Researcher: The target is an acetyltransferase from unclassified Caudoviricetes: MEDGTHEFKYESASCDVVIRKGVAKVLYVYSKHRGRGHAKGLLRRVTEWADENGLELTLTAQGYGGPVQTMLDQNQLIKFYESFGFERADDEGCMTHVEMIRRVA

The starting nanobody, numbered sequentially, is: QVQLVESGGGLVQPGGSLRLSCAASRSLSEFPLVGWYRQAPGKERESVASHTLTGREFYADSVKGRFTISRDNAKNTVYLQMNSLKPEDTAVYYCTTEDEYGYKPSWGQGTQVTVSS

Computed backbone of the complex, before any changes:
């Protein structure tokens, strides 16, 4: 997959995905109508797309202090991404910005 | 690091309008997000409006419907159009960029907005 920028949407949820050198970074996951499974549906589509294209996914889990509001605290946010196959990719020393990686399935 | 220079602040009466500009020393397309923050005396700096590479816009609830963020990539400039200004909008306004990890390594000096009758 060539380098580039993509927007994904599902219902009221959206995110940006930036591809560089075969690795895709998921950015600014947002859902306008929270608690309705929209972010879950979004991530299913992003991860299916990533697998179809042989892309590793990365992200930084940041539950507070960012420009996009979420209802999840940091631990809940990490568990949410873990349910899509993301794993913590750093030492557990940084609590505010947690790097996560999802390998090609 | 990117250099960011804010302008367009001033004194305005309630209900008035201002347009802030932020000139960047590098292409804004290098950053996944560009945005505006503000800080009132004795308060923490807070996000006001943000614009991502794919054109998504995020606003603080207190400014929705009144403020509009935009960008001009040819001029490396981001704007904040502020309408229906209220005294509680009084603050120093800063623009910033985020890196791909969510950190904001550079801030401008800010521009003062004062809303007073």

Modeller: Every structure here, and every gain, loss or lack of change, is computed rather than measured.

Researcher: What does L33I/Y103K do? Binder Leu33 rests against target Tyr28 and Pro67, and binder Tyr103 against target His97.

Modeller: It is expected to hurt, so the starting design remains the parent. Isoleucine keeps both partners, but lysine finds no lasting contact, and binder Thr52 loses its hydrogen bond to target Asp16. Lost aromatic packing may contribute.

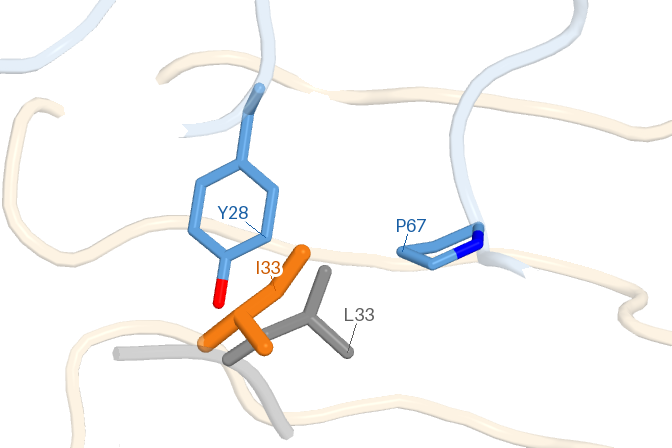
L33I is shown with the old side chain gray, the new one orange, and target Tyr28 and Pro67 blue. These views use one predicted model apiece and draw its polar contacts as dashes; only those that persist from model to model count as bonds in the text.

Researcher: And L33I/S50R/R56Y/G102N? Binder Arg56 forms a salt bridge with target Asp16 and hydrogen bonds to the target backbone at Ser14, Leu27 and Tyr28. Binder Ser50 and Gly102 only graze the surface.

Modeller: This round is expected to hurt badly. No reliable binding arrangement emerges. Tyrosine cannot reproduce arginine's charged network, a plausible cause, though four simultaneous substitutions prevent certainty.

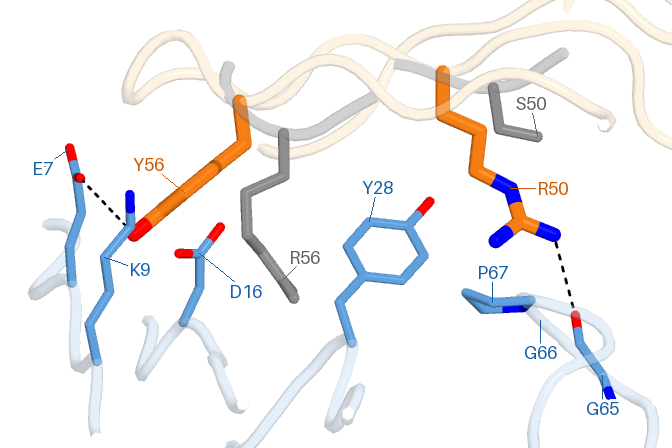
R56Y and S50R appear with target Asp16, Tyr28 and Pro67.

Researcher: What about P32S/L33I? Binder Pro32 lies against target Leu27 and Tyr28.

Modeller: The pair is expected to hurt. Serine gains a hydrogen bond to target Tyr28 and isoleucine retains leucine's partners, while binder Glu98 leaves target Pro67. These mixed changes offer no clear explanation.

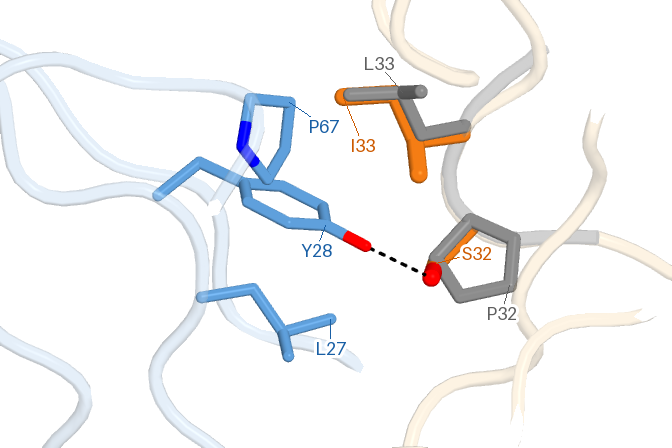
P32S/L33I is drawn with target Leu27, Tyr28 and Pro67.

Researcher: Suppose it is P32S/P105R instead. Binder Pro105 has no consistent target partner.

Modeller: That is expected to help, and it becomes the parent. Ser32 again hydrogen-bonds to target Tyr28, Arg105 brushes target Pro67, and binder Tyr101 gains packing against target Val18 and Arg20. The previous round has the same serine bond, so its value probably depends on the accompanying substitution.

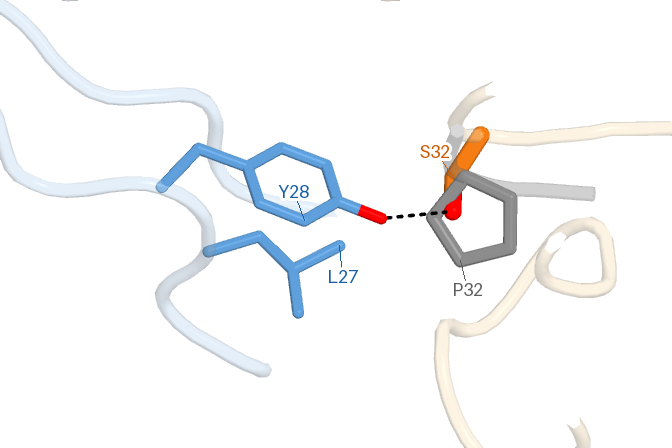
P32S appears beside target Leu27 and Tyr28.

Researcher: How does S50T/T54A fare? Binder Ser50 skims target Pro67, while binder Thr54 contacts target Glu7 and hydrogen-bonds to Asp16.

Modeller: It is expected to hurt considerably. Thr50 has no stable target contact, and Ala54 bonds to target Asp16 only through its backbone. Binder Tyr37 also loses its bond to the backbone of target Gly65. Removing a hydroxyl beside an acid may be costly, as may branching at position 50.

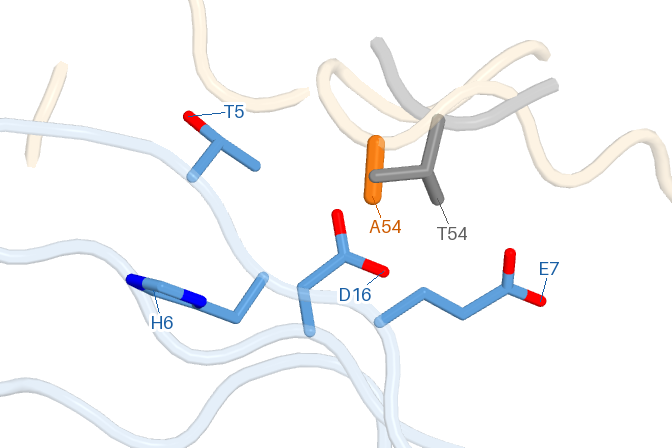
T54A is shown with target Glu7 and Asp16.

Researcher: Consider L33H/S50G/F58G/G102N. Binder Leu33 meets target Tyr28 and Pro67, Phe58 covers target Tyr30 and Val68, and Gly102's backbone bonds to target Lys25.

Modeller: Together they are expected to hurt severely, and the nanobody cannot be placed with confidence. Deleting an aromatic ring and making position 33 more polar probably strips away hydrophobic packing.

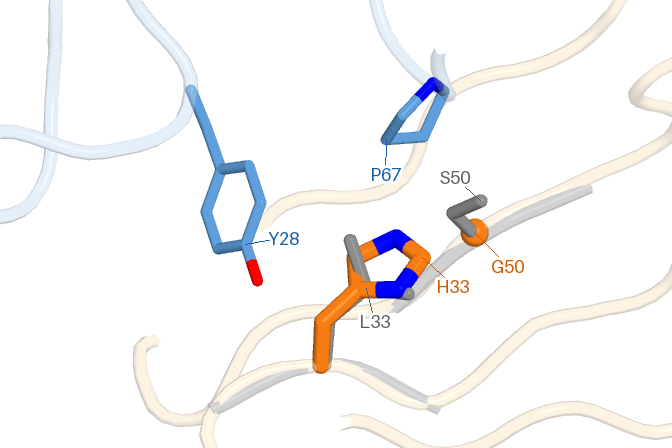
L33H and S50G are overlaid on the earlier design's pose, beside target Tyr28 and Pro67.

Researcher: What of L33I/T54V, which also alters the threonine bonded to target Asp16?

Modeller: Little difference is expected, and the parent stays. Ile33 keeps its partners, while Val54 touches target Thr5 and Glu7 without the Asp16 bond. Valine resembles threonine in shape, suggesting that filling this space may matter more than the hydroxyl.

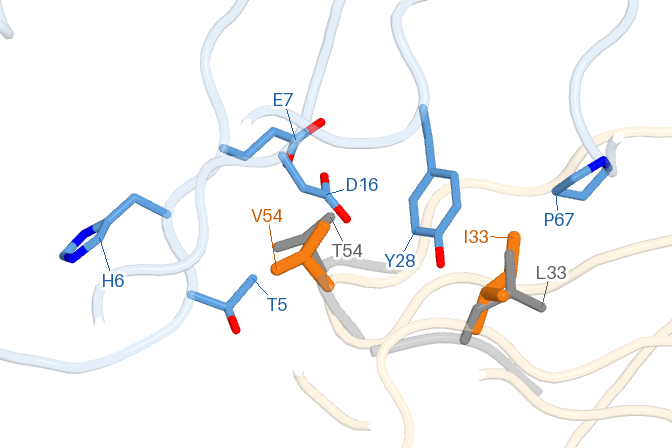
L33I/T54V appears with target Thr5, Glu7, Asp16, Tyr28 and Pro67.

Researcher: And Y101W/Y103K? Binder Tyr101 sits on target Val18 and Arg20, while Tyr103 now scarcely reaches target Lys25.

Modeller: These are expected to help, and both carry forward. Trp101 spreads across target Val18, Arg20, Val23 and Lys25, with a backbone hydrogen bond to that lysine. Binder Lys103 remains marginal, and Thr52 regains its bond to target Asp16. The larger ring plausibly suits the valines and the hydrocarbon stems of the basic residues, although its contribution is not isolated.

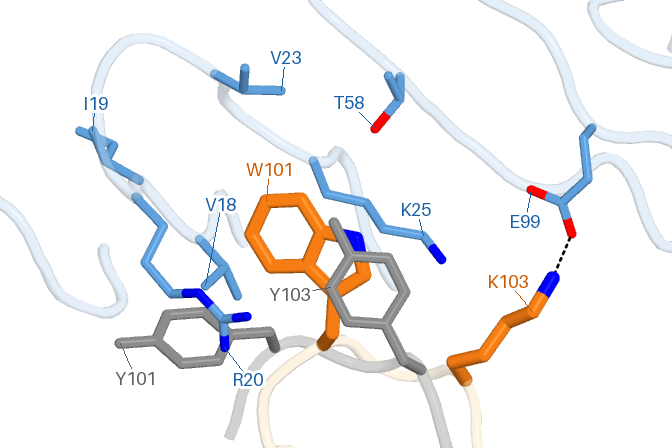
Y101W/Y103K is drawn with target Val18, Arg20, Val23 and Lys25.

Researcher: What happens with S32P/W101Y, restoring the original residues beside target Tyr28 and that valine patch?

Modeller: Reverting is expected to hurt a great deal. Pro32 touches only target Leu27, and Tyr101 holds target Arg20 and Lys25 but neither valine. Losing both the serine's hydrogen bond and hydrophobic coverage is the likely cost.

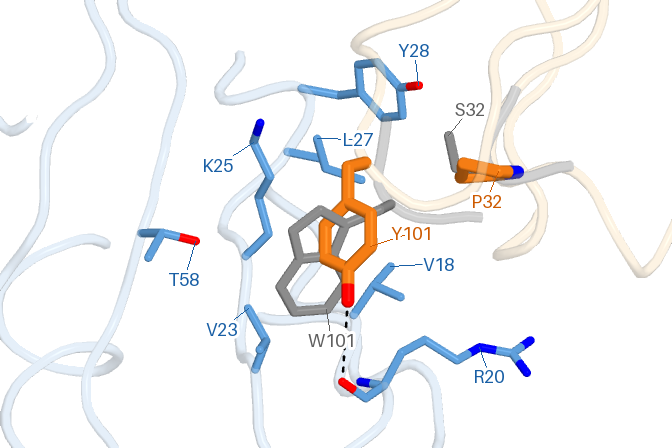
S32P/W101Y appears with target Val18, Val23, Leu27 and Tyr28.

Researcher: Take L33S/R56E/F58I/W101D. The parent's residues there touch target Pro67, Asp16, Tyr30 and Val18, respectively, among others.

Modeller: This combination is expected to hurt greatly, with no credible complex predicted. Glutamate would put negative charge near target Asp16 and Glu7, probably causing repulsion, while the other substitutions shrink the packing surface.

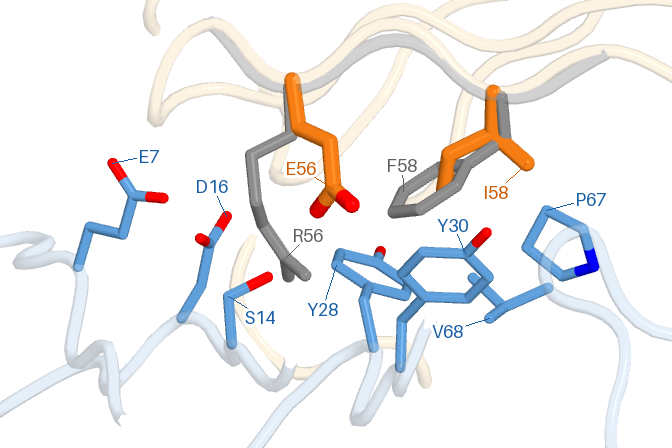
R56E and F58I are superimposed on the earlier design's pose, with target Glu7, Asp16, Tyr30 and Val68.

Researcher: How about S32T/R56V? The serine bonds to target Tyr28, and the arginine pairs with target Asp16.

Modeller: It is expected to hurt heavily. Threonine preserves the bond, but valine hardly reaches target Glu7 and Ser14. Being short and nonpolar, it cannot replace arginine's salt bridge or hydrogen bonds, which seems the likelier problem.

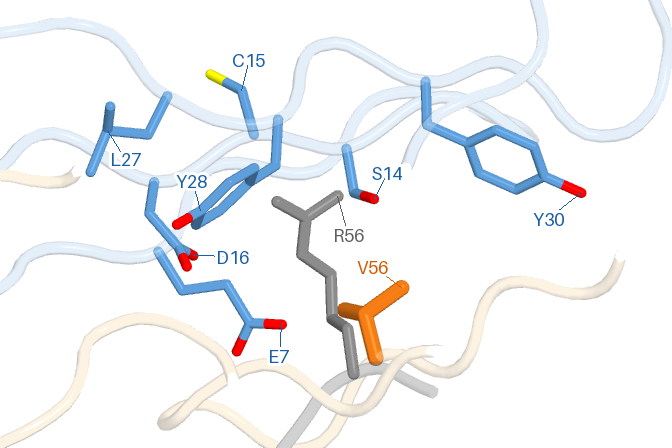
R56V is shown among target Glu7, Ser14, Asp16 and Tyr28.

Researcher: And S32F/R56W, at those same two contacts?

Modeller: This too is expected to hurt sharply. No dependable pose results. Bulk apparently cannot stand in for arginine's charge, and phenylalanine lacks the hydroxyl that serine offers target Tyr28.

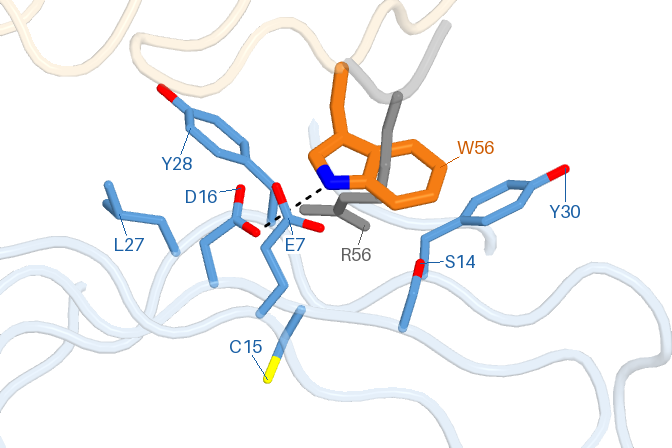
R56W appears with target Ser14, Asp16 and Tyr28.

Researcher: What does R56V/E100W give? Both old residues form salt bridges, Arg56 with target Asp16 and Glu100 with target Arg20.

Modeller: The round is expected to hurt, though less than S32T/R56V. Valine again loses the polar network, while Trp100 lies against target Val18 and Arg20. That packing may compensate partly, but the two variants also differ at binder position 32.

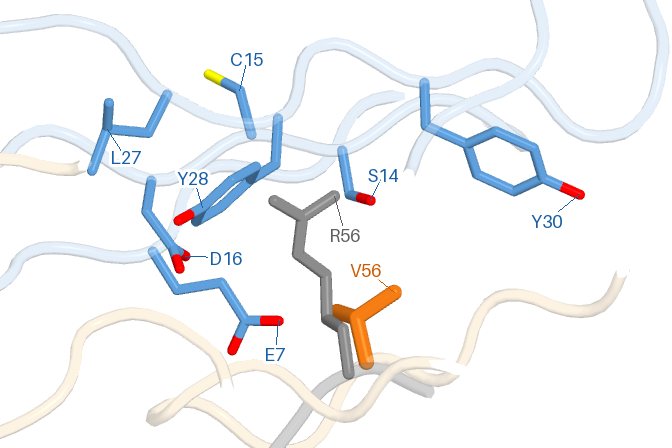
R56V is drawn beside target Glu7, Ser14 and Asp16.

Researcher: Now S29R/E30D/L33I/E57T. Of these binder positions, only Leu33 steadily touches the target, at Tyr28 and Pro67.

Modeller: The set is expected to help, giving a new parent. Ile33 keeps those contacts, the other three still make no lasting ones, and binder framework residue Glu44 gains a hydrogen bond to target Tyr64. The substituted residues' own contacts do not explain the improvement.

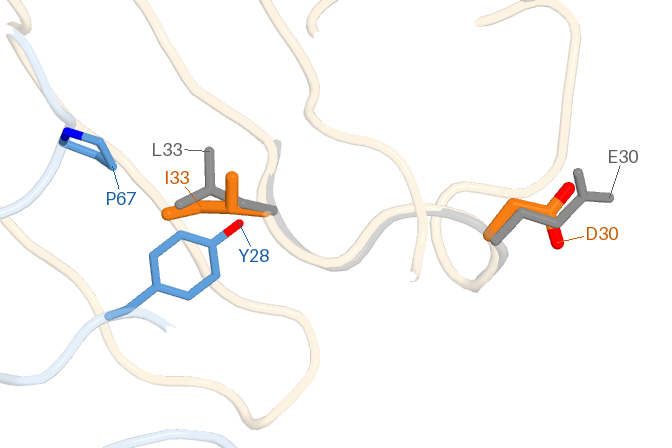
L33I and E30D appear with target Tyr28 and Pro67.

Researcher: What about S32D/Y59H? Binder Ser32 still bonds to target Tyr28, and binder Tyr59 has no regular target partner.

Modeller: They are expected to hurt substantially. Asp32 gains a salt bridge with target Arg20 but loses the Tyr28 bond, and the bond to target Tyr64 disappears too. The new charge may draw the interface into a less favorable arrangement.

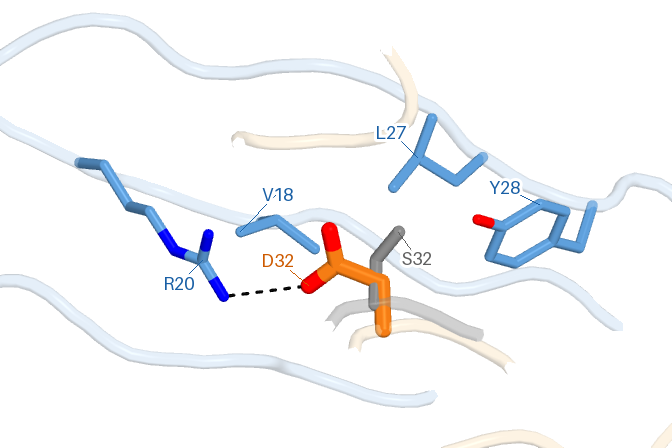
S32D is shown with target Arg20, Leu27 and Tyr28.

Researcher: And S32F/L53V, changing that serine and the leucine resting on target Thr5?

Modeller: The pair is expected to hurt markedly. Phe32 contacts target Val18, Arg20, Lys25 and Leu27 instead of Tyr28, and Val53 moves to target Val18. The binder appears to shift, so the added hydrophobic contacts may come at the expense of the overall fit.

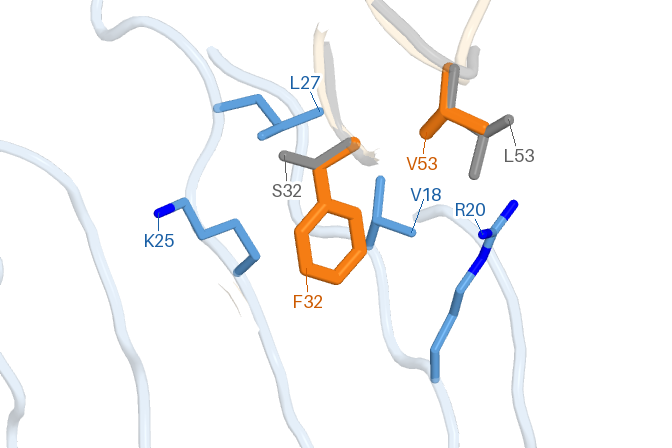
S32F/L53V appears with target Val18, Arg20, Lys25 and Leu27, with the old binder overlaid on the new pose.

Researcher: How does L53I/K103H compare? Binder Leu53 contacts target Thr5, and Lys103 just brushes target Lys25.

Modeller: It is expected neither to help nor to hurt, so the parent is retained. Isoleucine keeps the contact, and histidine only grazes target Lys25 and Glu99. One conservative substitution and one peripheral one probably disturb little.

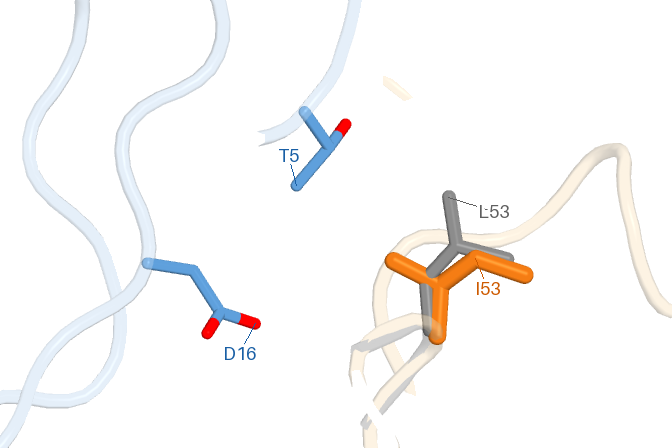
L53I is drawn beside target Thr5 and Asp16.

Researcher: What follows from S50T/F58H? Binder Ser50 lightly touches target Pro67, and Phe58 nestles against target Tyr28, Tyr30 and Val68.

Modeller: These are expected to hurt badly. Thr50 hydrogen-bonds to the backbone of target Pro67, but binder Ile33 loses that proline and His58 loses target Tyr28. Histidine may be too small and polar here. Both rounds containing S50T fare poorly, however, so it may share responsibility.

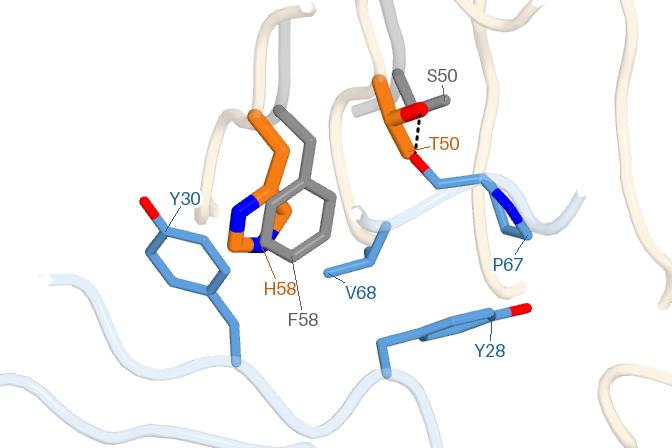
S50T/F58H appears with target Tyr28, Tyr30, Pro67 and Val68.

Researcher: And S32Y/R56I, replacing the partners of target Tyr28 and Asp16?

Modeller: That is expected to hurt severely, leaving no trustworthy placement. Isoleucine cannot supply arginine's polar bonds, and tyrosine may be too large for serine's place.

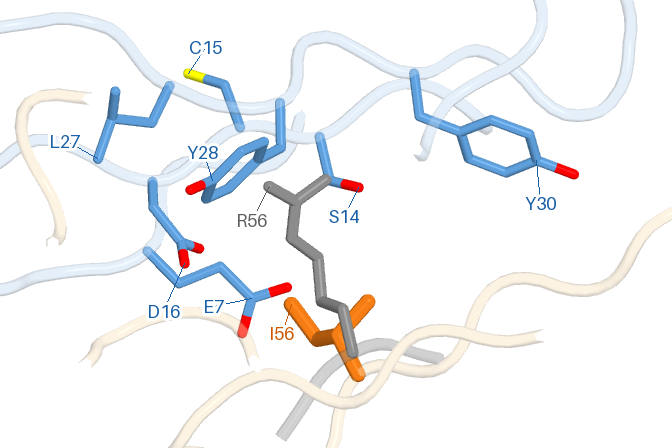
R56I is overlaid on the earlier design's pose, with target Ser14, Asp16 and Tyr28.

Researcher: Which design comes out best overall?

Modeller: The parent carrying S29R/E30D/P32S/L33I/E57T/Y101W/Y103K/P105R is predicted to be far better than the start, with a confidently modelled interface. Its sequence is: QVQLVESGGGLVQPGGSLRLSCAASRSLRDFSIVGWYRQAPGKERESVASHTLTGRTFYADSVKGRFTISRDNAKNTVYLQMNSLKPEDTAVYYCTTEDEWGKKRSWGQGTQVTVSS

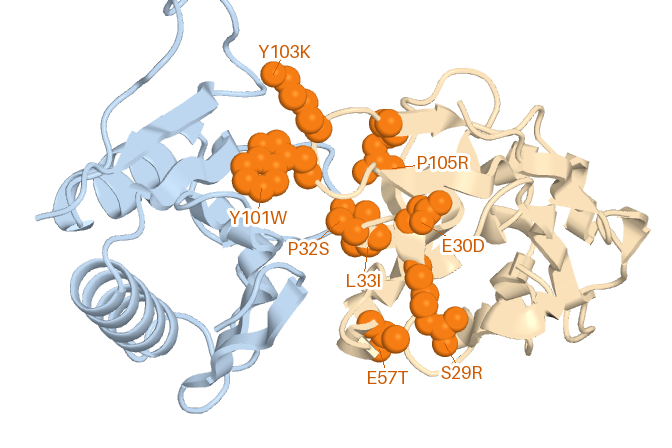
The whole final complex shows the target in pale blue and the binder in pale orange, with side chains that differ from the start as orange spheres.

Researcher: What does this target want from a binder?

Modeller: In CDR2, the predictions favor arginine at 56, long enough to pair with target Asp16 and bond to the nearby backbone. Every variant replacing it fares worse, although each carries other substitutions. Around it, they favor Thr52, a small branched residue such as threonine or valine at 54, leucine or isoleucine at 53, and Phe58 against target Tyr28, Tyr30 and Val68.

Target Tyr28 is a hub, taking hydrogen bonds from binder Ser32 and Glu98 and packing from isoleucine or leucine at 33. In CDR3, the predictions favor tryptophan at 101 across target Val18, Arg20, Val23 and Lys25. Binder framework residues Tyr37 and Glu44 add hydrogen bonds to the target loop at Gly65 and Tyr64.

Judging from combined substitutions, the predictions discourage acidic, aliphatic or aromatic replacements at binder position 56, aromatic or acidic residues at 32, smaller side chains at 58 or 101, and replacing Ser50. They favor new contacts that leave this core intact.